The target is a PemK/MazF family toxin of a type II toxin-antitoxin system, from a Candidatus Pacearchaeota archaeon. The site on it combines strand residues with neighbouring loops and a short helix, and presents aromatic rings, charged side chains and exposed backbone. The binder is an antibody Fv, with its heavy and light chains each numbered sequentially as shown.

Target sequence, possibly a single domain: MKKEYHKGEVIISHFPFSNLKSSIKRPAVVIANLKGEDLILCQITSKSHISDPYQINLGINDFSEGGLKRESFIKPSIIFTIRKSLILYYAGKVSEKKIKEVEEKICEIICG

Starting design: VH: EVQLLESGGGLVQPGGSLRLSCAASGFTLRNYATSWVRQAPGKGLEWVSAISKGDGSTYYADSVKGRFTISRDNSKNTLYLQMNSLRAEDTAVYYCAKLNFDDGYWGQGTLVTVSS VL: DIQMTQSPSSLSASVGDRVTITCRASQSIGTPVNWYQQKPGKAPKLLIYAFDELQSGVPSRFSGSGSGTDFTLTISSLQPEDFATYYCQQFEGGYISTFGQGTKVEIK

Co-folded model of the target and the binder:
């Protein structure tokens, strides 16, 4: 298990918001470490939703390390906290430009 | 279709130099990590070097650090390994490989023999 | 740096046998583990990526499992074309690869 996770890193995990989650692996980008063993994440999906004005494109050129097989979208409107022990593996890191874009979109949602 | 085609292997004396090339097709080198992995006759796989996607940071096994240099030419979609100060223990088949978290494609290999 | 130790180093088996190959990392680092098959004179071929994901075109008799430091490749019913050498591989960071020493699977 990776001991430290940093902002902008992409992880794969089972997410606990449904009774079927042990069979569903999903990517997410790390937004923050909390004190203790918890992380704040934004969801990543392979599906674009025209009704989500906040989604952010995530392509192969947006990763400084690693990547995802499919063209994807970061969803700043879908933020959650998980325990580090639920992380299955590290899948990559987005560029500094991309993580700033995500942070700005989150601030737009929360502050605006 | 991902393809990796190595060239530049051959017979060289100890202390000599060779430059290996790997022509990549079916993907853009700068978007993926690419690596050199070698296999001495009758032995297992030994990672040698990698170059990162994007900024092109380079990584080397301790056994080759300071003697080998990985590089790429994005305009030719070609990976290189410059091998200097060659030793008998560098004798191996050298594979060019696209090794990323979710894939592993390999070329056919090129033989480097370091012998008097 | 991590070290990957495979066991066994070699094994003999008959067609139809269940074969299990293990790989142990010297420490848990939480990066993907991949498995490769290599036949004499050929380049390695990816079988399993990210611990347990089956590569496209690989028969379903191959499976991967494990977490932490202990990883397993299983062949549920060995076929004649499966006699080969198998390697585990783990990434250190995003780019450094460490291979196990290999497991040769031979016909009994």
């Amino acid at each position: 298990m990776k001991k430290e996770y940093h902002k902008g890193e992409v992880i794969i995990s089972h997410f606990p918001f449904s009774n079927l989650k042990s069979s569903i692996k999903r990517p997410a980008v790390v937004i923050a470490n909390l004190k203790g063993e918890d992380l704040i994440l934004c969801q990543i999906t392979s599906k674009s939703h025209i009704s989500d004005p906040y989604q952010i494109n995530l392509g192969i050129n947006d990763f400084s390390e690693g990547g995802l097989k499919r063209e994807s979208f970061i969803k700043p409107s879908i933020i959650f906290t998980i325990r580090k022990s639920l992380i299955l593996y590290y899948a990559g890191k987005v560029s500094e430009k991309k993580i700033k874009e995500v942070e700005e979109k989150i601030c737009e949602i929360i502050c605006g | 279709e991902v393809q990796l085609l190595e060239s530049g292997g051959g017979l060289v004396q100890p202390g000599g130099s060779l430059r290996l090339s790997c022509a990549a097709s079916g993907f853009t080198l700068r978007n993926y990590a690419t690596s050199w992995v070698r296999q001495a006759p009758g032995k297992g796989l030994e990672w040698v070097s990698a170059i990162s996607k994007g900024d092109g940071s380079t990584y080397y096994a301790d056994s080759v650090k300071g003697r080998f240099t990985i590089s790429r030419d994005n305009s030719k979609n070609t990976l290189y390994l410059q091998m200097n100060s060659l030793r008998a223990e560098d004798t191996a088949v050298y594979y060019c490989a696209k090794l990323n978290f979710d894939d592993g494609y390999w070329g056919q290999g090129t033989l480097v023999t370091v012998s008097s | 740096d991590i070290q990957m130790t495979q066991s066994p180093s070699s094994l003999s088996a008959s067609v139809g046998d269940r074969v299990t190959i293990t790989c142990r990392a010297s420490q848990s680092i939480g990066t993907p583990v991949n498995w490769y098959q290599q036949k004499p004179g050929k380049a390695p071929k990816l079988l399993i990526y990210a611990f347990d994901e089956l590569q496209s075109g690989v028969p379903s008799r191959f499976s991967g499992s494990g977490s932490g430091t202990d990883f397993t490749l299983t062949i549920s019913s060995l076929q004649p074309e499966d006699f080969a050498t198998y390697y585990c591989q783990q990434f250190e960071g995003g780019y450094i690869s460490t291979f196990g020493q290999g497991t040769k699977v031979e016909i009994k």

All structures and effects described here are computed predictions about the interface, not measurements. Each mutant is made from, and compared with, the working design, meaning the best one so far.

## Light position 32

With light p.Pro32Gly, computed binding goes down sharply. The CDR-L1 proline rests against target Tyr89, whereas the glycine mutant cannot be placed on the target reliably. Glycine removes a nonpolar ring and frees the backbone, so the loss may involve both packing and loop rigidity. Proline stays.

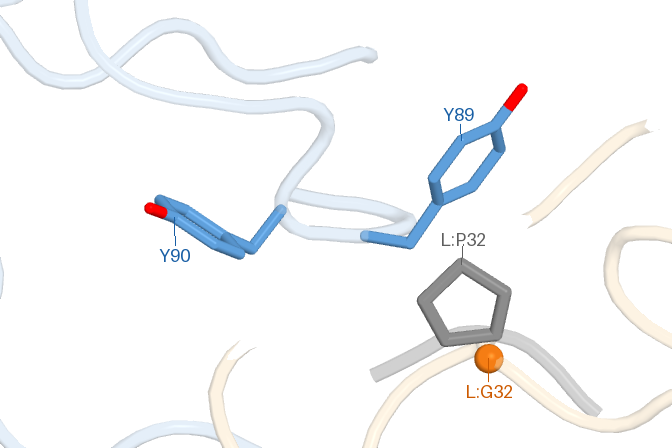
Light p.Pro32Gly overlaid on the earlier pose near target Tyr89 and Tyr90, with the old side chain gray, the new one orange and target residues blue. Throughout, dashed lines are the polar contacts of just the one model drawn; the text goes by what most predictions agree on, which may be fewer bonds.

## Light positions 30, 51 and 53

The predicted effect of light p.Gly30Asp + p.Phe51Tyr + p.Glu53Pro is strongly negative. In the working design, Gly30 forms a backbone hydrogen bond with target Tyr90, Phe51 lies against target Tyr89, and Glu53 makes a salt bridge with target Lys25. The mutant has no dependable pose. Proline cannot keep the salt bridge and may distort CDR-L2, but no single change can be blamed, and all are discarded.

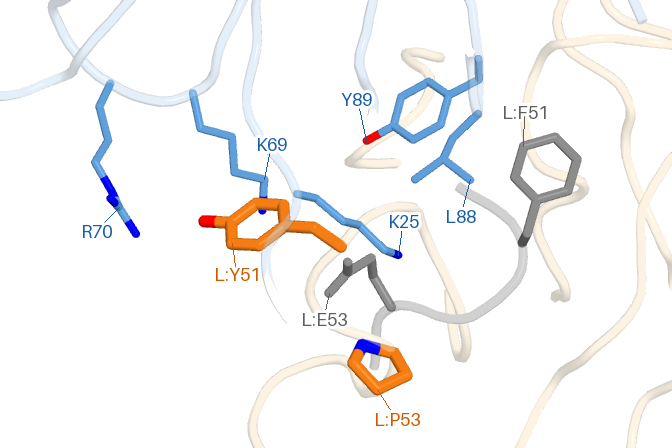
Light p.Phe51Tyr + p.Glu53Pro overlaid on the earlier pose, with target Lys25, Lys69 and Tyr89.

## Light position 55

Light p.Gln55Glu leaves computed binding essentially unchanged. The CDR-L2 glutamine only grazes target Lys69, while glutamate forms a salt bridge with it. The cost of stripping water from the charges may cancel their attraction. The working design keeps glutamine.

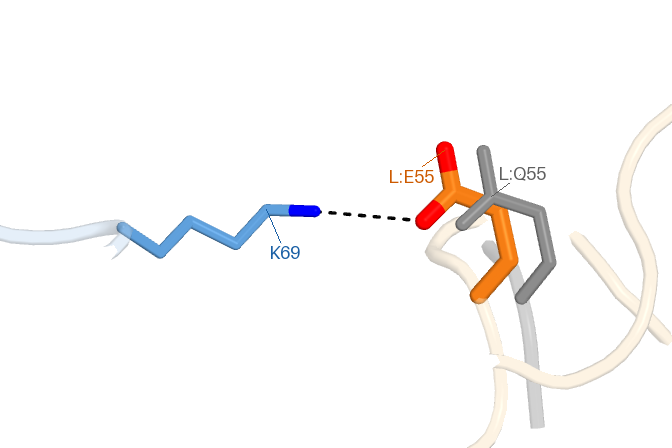
Light p.Gln55Glu beside target Lys69.

## Heavy position 53

On introducing heavy p.Lys53Ser, computed binding goes down steeply. This CDR-H2 lysine hydrogen-bonds to the backbone of target Ile60, Phe63 and Gly66 and lies along target Phe63, Ser64 and Glu65. With serine, the pose becomes uncertain. Lysine probably anchors the loop by reaching its carbonyl oxygens with a charged amine, which short, neutral serine cannot imitate. Lysine is retained.

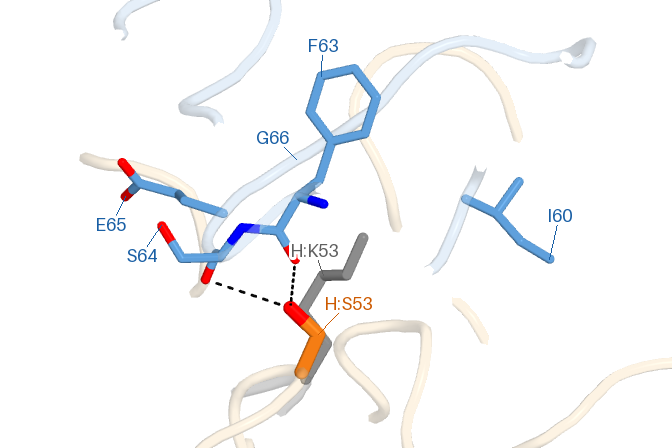
Heavy p.Lys53Ser with target Ile60 and the loop from Phe63 to Gly66.

## Light position 28

The predicted effect of light p.Ser28Pro is neutral. Serine in CDR-L1 hydrogen-bonds to the backbone of target Met1, and proline keeps a bond to that residue through its own backbone. The hydroxyl thus seems dispensable, but the change is not adopted.

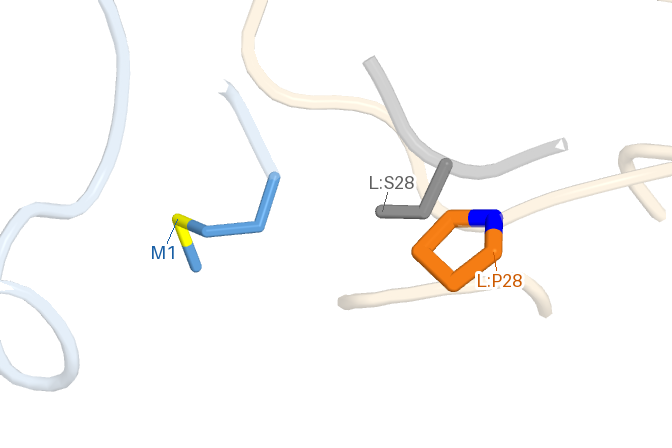
Light p.Ser28Pro next to target Met1.

## Heavy position 31

Heavy p.Asn31Ser has a positive predicted effect. Asparagine in CDR-H1 leans on target Ile60, while serine instead hydrogen-bonds to the adjacent target Asn61. A compact polar side chain may fit more comfortably against this short helix. Ser31 enters the working design.

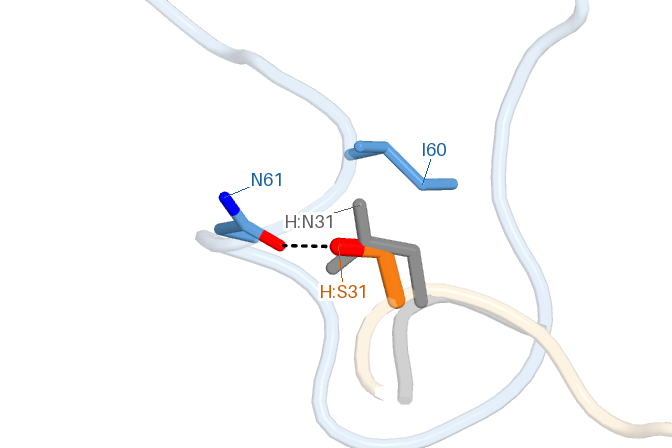
Heavy p.Asn31Ser beside target Ile60 and Asn61.

## Light position 93

Computed binding holds steady with light p.Gly93Tyr. The CDR-L3 glycine scarcely reaches target Glu65, whereas tyrosine settles against target Lys2 and Tyr90. Heavy Phe101 also gains contact with target Glu65, and light Tyr95 bonds to the backbone of target Gly66. These additions do not explain the flat result, and glycine remains.

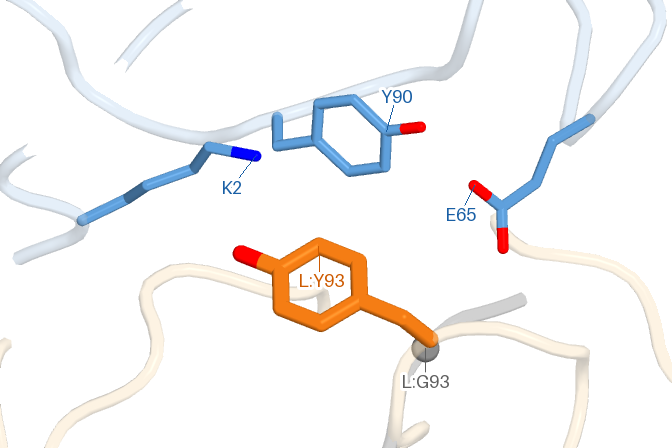
Light p.Gly93Tyr among target Lys2, Glu65 and Tyr90.

## Heavy position 102

With heavy p.Asp102Phe, computed binding goes up. The CDR-H3 aspartate engages only target Lys69, through packing and backbone-mediated hydrogen bonds. Phenylalanine gives up those bonds but spreads across target Ile60, Gly67, Leu68 and Lys69. Despite the lysine's charge, this patch appears to prefer a ring that covers its nonpolar surface. Phe102 is carried forward.

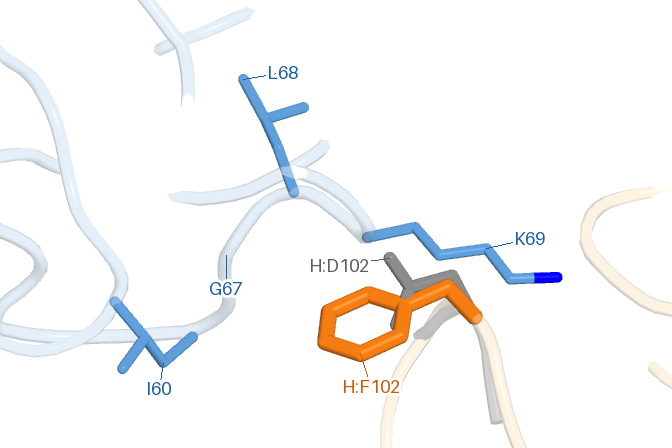
Heavy p.Asp102Phe against target Ile60, Gly67, Leu68 and Lys69.

## Heavy position 101

For heavy p.Phe101Trp, the predicted effect is negative. Phenylalanine in CDR-H3 sits on target Gly66, Tyr90 and Ala91, and tryptophan adds target Glu65 to these. However, heavy Ser31 loses its hydrogen bond to target Asn61, and light Tyr95 its bond to the backbone of target Ser64. The larger ring probably nudges the surrounding interface out of position, so phenylalanine is kept.

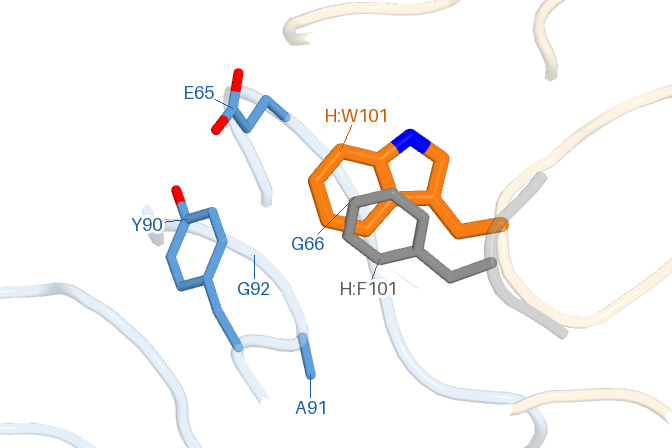
Heavy p.Phe101Trp with target Glu65, Gly66, Tyr90 and Ala91.

## Light positions 29, 30 and 55

Computed binding goes up with light p.Ile29Ser + p.Gly30Arg + p.Gln55Glu. Arg30 preserves glycine's backbone bond to target Tyr90, and adds packing on that residue, a salt bridge to target Glu9 and a hydrogen bond to the backbone of target Glu4. Position 29 only brushes the target's N-terminus before and after, and Glu55 again pairs with target Lys69. Meanwhile, heavy Phe101 leaves target Gly66, and light Ser28 and Gly94 lose their bonds to target Met1 and Glu65, respectively.

Arginine is a plausible source of the gain, since Glu55 alone was neutral earlier, but this mutant cannot apportion credit. All three changes join the working design.

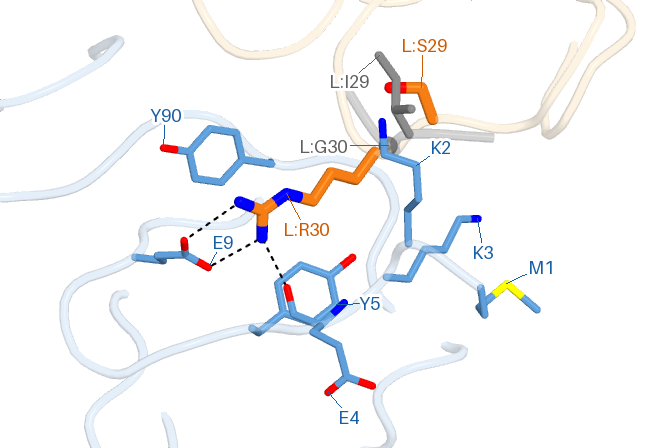
Light p.Ile29Ser + p.Gly30Arg near the target's N-terminal residues, Glu9 and Tyr90.

## Light position 30

Light p.Arg30Met makes computed binding go down. Methionine keeps the backbone bond to target Tyr90 but trades arginine's other interactions for packing on target Met1, Lys2 and Ile87. Contacts also return between heavy Phe101 and target Gly66, heavy Phe102 and target Ile60, and light Gly94 and target Glu65, without making up the difference. Length alone therefore seems insufficient, and arginine's charged, hydrogen-bonding tip probably matters. Arginine stays.

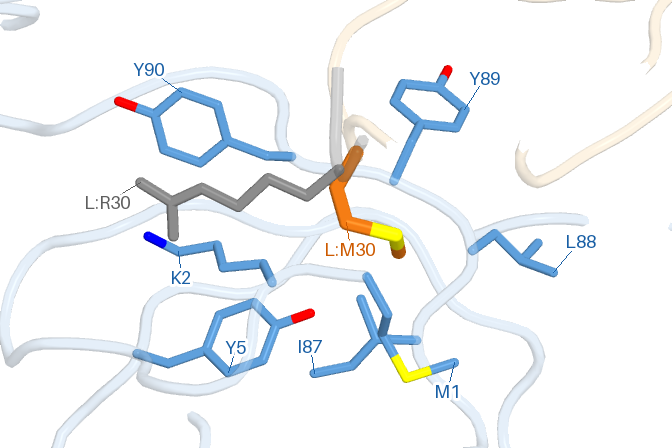
Light p.Arg30Met with target Met1, Lys2, Ile87 and Tyr90.

## Heavy position 102 again

Heavy p.Phe102Tyr has no appreciable predicted effect. Both rings cover target Gly67, Leu68 and Lys69, and the hydroxyl gains no hydrogen bond to the target. This supports the idea that the ring itself is what counts. The working design keeps phenylalanine.

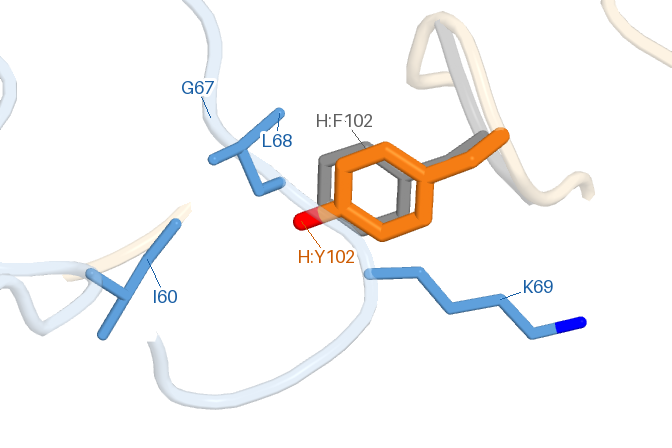
Heavy p.Phe102Tyr with target Ile60, Gly67, Leu68 and Lys69.

## Light position 94

The predicted effect is negative for light p.Gly94Leu. The CDR-L3 glycine makes only marginal contact with target Glu65. Leucine presses against target Glu65 and Tyr90, but its neighbour, light Tyr95, loses its packing on that glutamate. Leucine may displace the tyrosine or restrict a backbone shape that glycine allows, and the change is dropped.

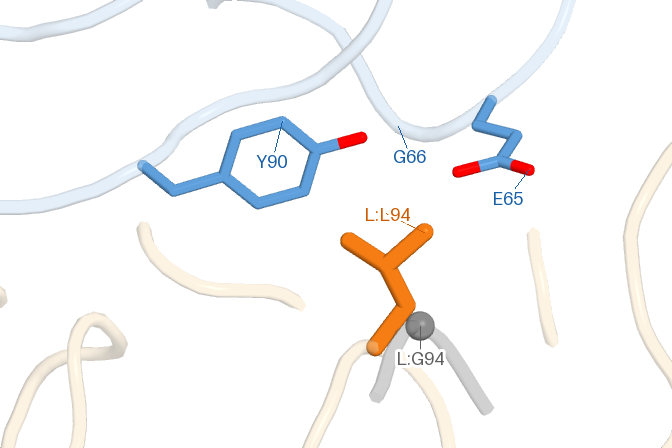
Light p.Gly94Leu near target Glu65, Gly66 and Tyr90.

## Heavy positions 31 and 102 with light position 30

When heavy p.Ser31Asn + p.Phe102Asp is combined with light p.Arg30Gly, computed binding goes down markedly. All three restore starting residues. Asp102 retreats to target Lys69, abandoning target Gly67 and Leu68, and Gly30 retains only the backbone bond to target Tyr90. Asn31 touches target Ile60 and here also bonds to target Asn61, so that bond alone cannot explain serine's earlier advantage. The three reversions are costly as a group, and none is kept.

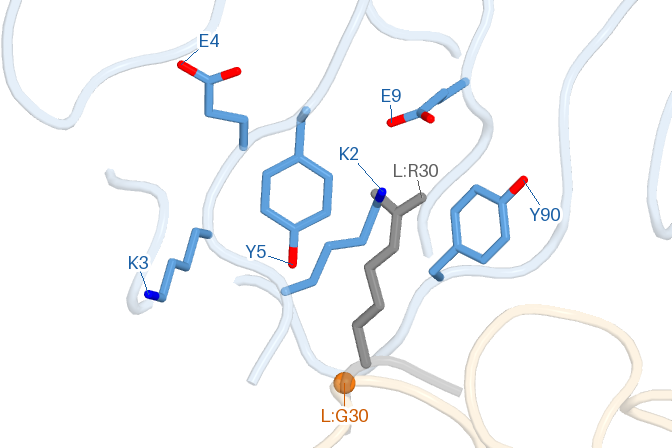
Light p.Arg30Gly with target Glu4, Glu9 and Tyr90.

## Heavy position 32

With heavy p.Tyr32Phe, computed binding stays about level. Either CDR-H1 ring rests on target Ile60, which suggests that the hydroxyl contributes little. Tyrosine is retained.

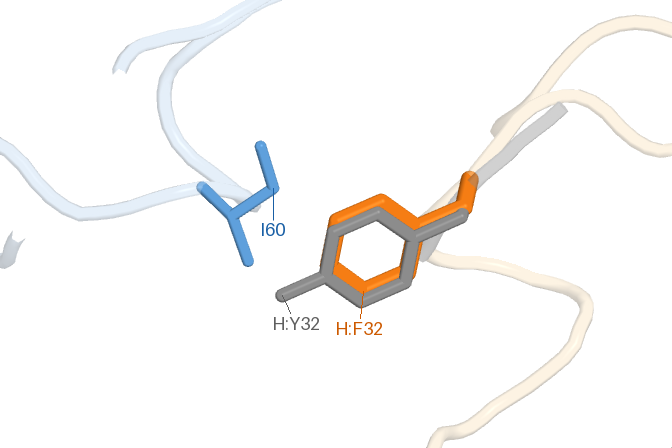
Heavy p.Tyr32Phe against target Ile60.

## The resulting design

The best design overall carries heavy p.Asn31Ser + p.Asp102Phe and light p.Ile29Ser + p.Gly30Arg + p.Gln55Glu. Its computed binding is far above that of the start, and its interface is predicted with confidence.

Final design: VH: EVQLLESGGGLVQPGGSLRLSCAASGFTLRSYATSWVRQAPGKGLEWVSAISKGDGSTYYADSVKGRFTISRDNSKNTLYLQMNSLRAEDTAVYYCAKLNFFDGYWGQGTLVTVSS VL: DIQMTQSPSSLSASVGDRVTITCRASQSSRTPVNWYQQKPGKAPKLLIYAFDELESGVPSRFSGSGSGTDFTLTISSLQPEDFATYYCQQFEGGYISTFGQGTKVEIK

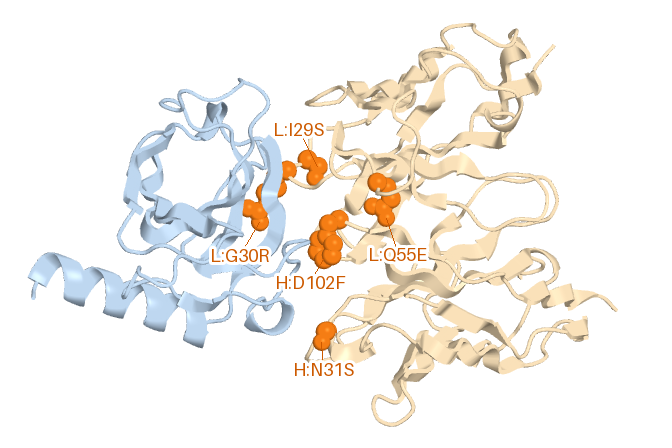
The final complex, with the target pale blue, the binder pale orange and side chains that differ from the start as orange spheres.

In the heavy chain, the predictions favor Lys53 reaching the backbone of target Ile60, Phe63 and Gly66, and a small serine at 31 beside target Asn61. They favor phenylalanine at 101 on target Tyr90 and Ala91, and an aromatic ring at 102 over target Gly67 to Lys69. Phenylalanine and tyrosine serve equally at 102, as they do at 32 against target Ile60.

In the light chain, they favor Arg30, which links target Glu4, Glu9 and Tyr90, and a rigid Pro32 on target Tyr89. Light Ala50 and Phe51 also meet target Tyr89, and light Asp52 and Glu53 pair with target Lys25, although none of these was tested alone.

The predictions argue against shortening heavy Lys53, replacing light Pro32 with glycine, exchanging light Arg30 for a nonpolar chain, or adding bulk at heavy 101 or light 94. Extra contacts, as at light 55 and 93, need not help by themselves. The favored binder covers the target's nonpolar patches and satisfies its polar groups without crowding the neighbouring loops.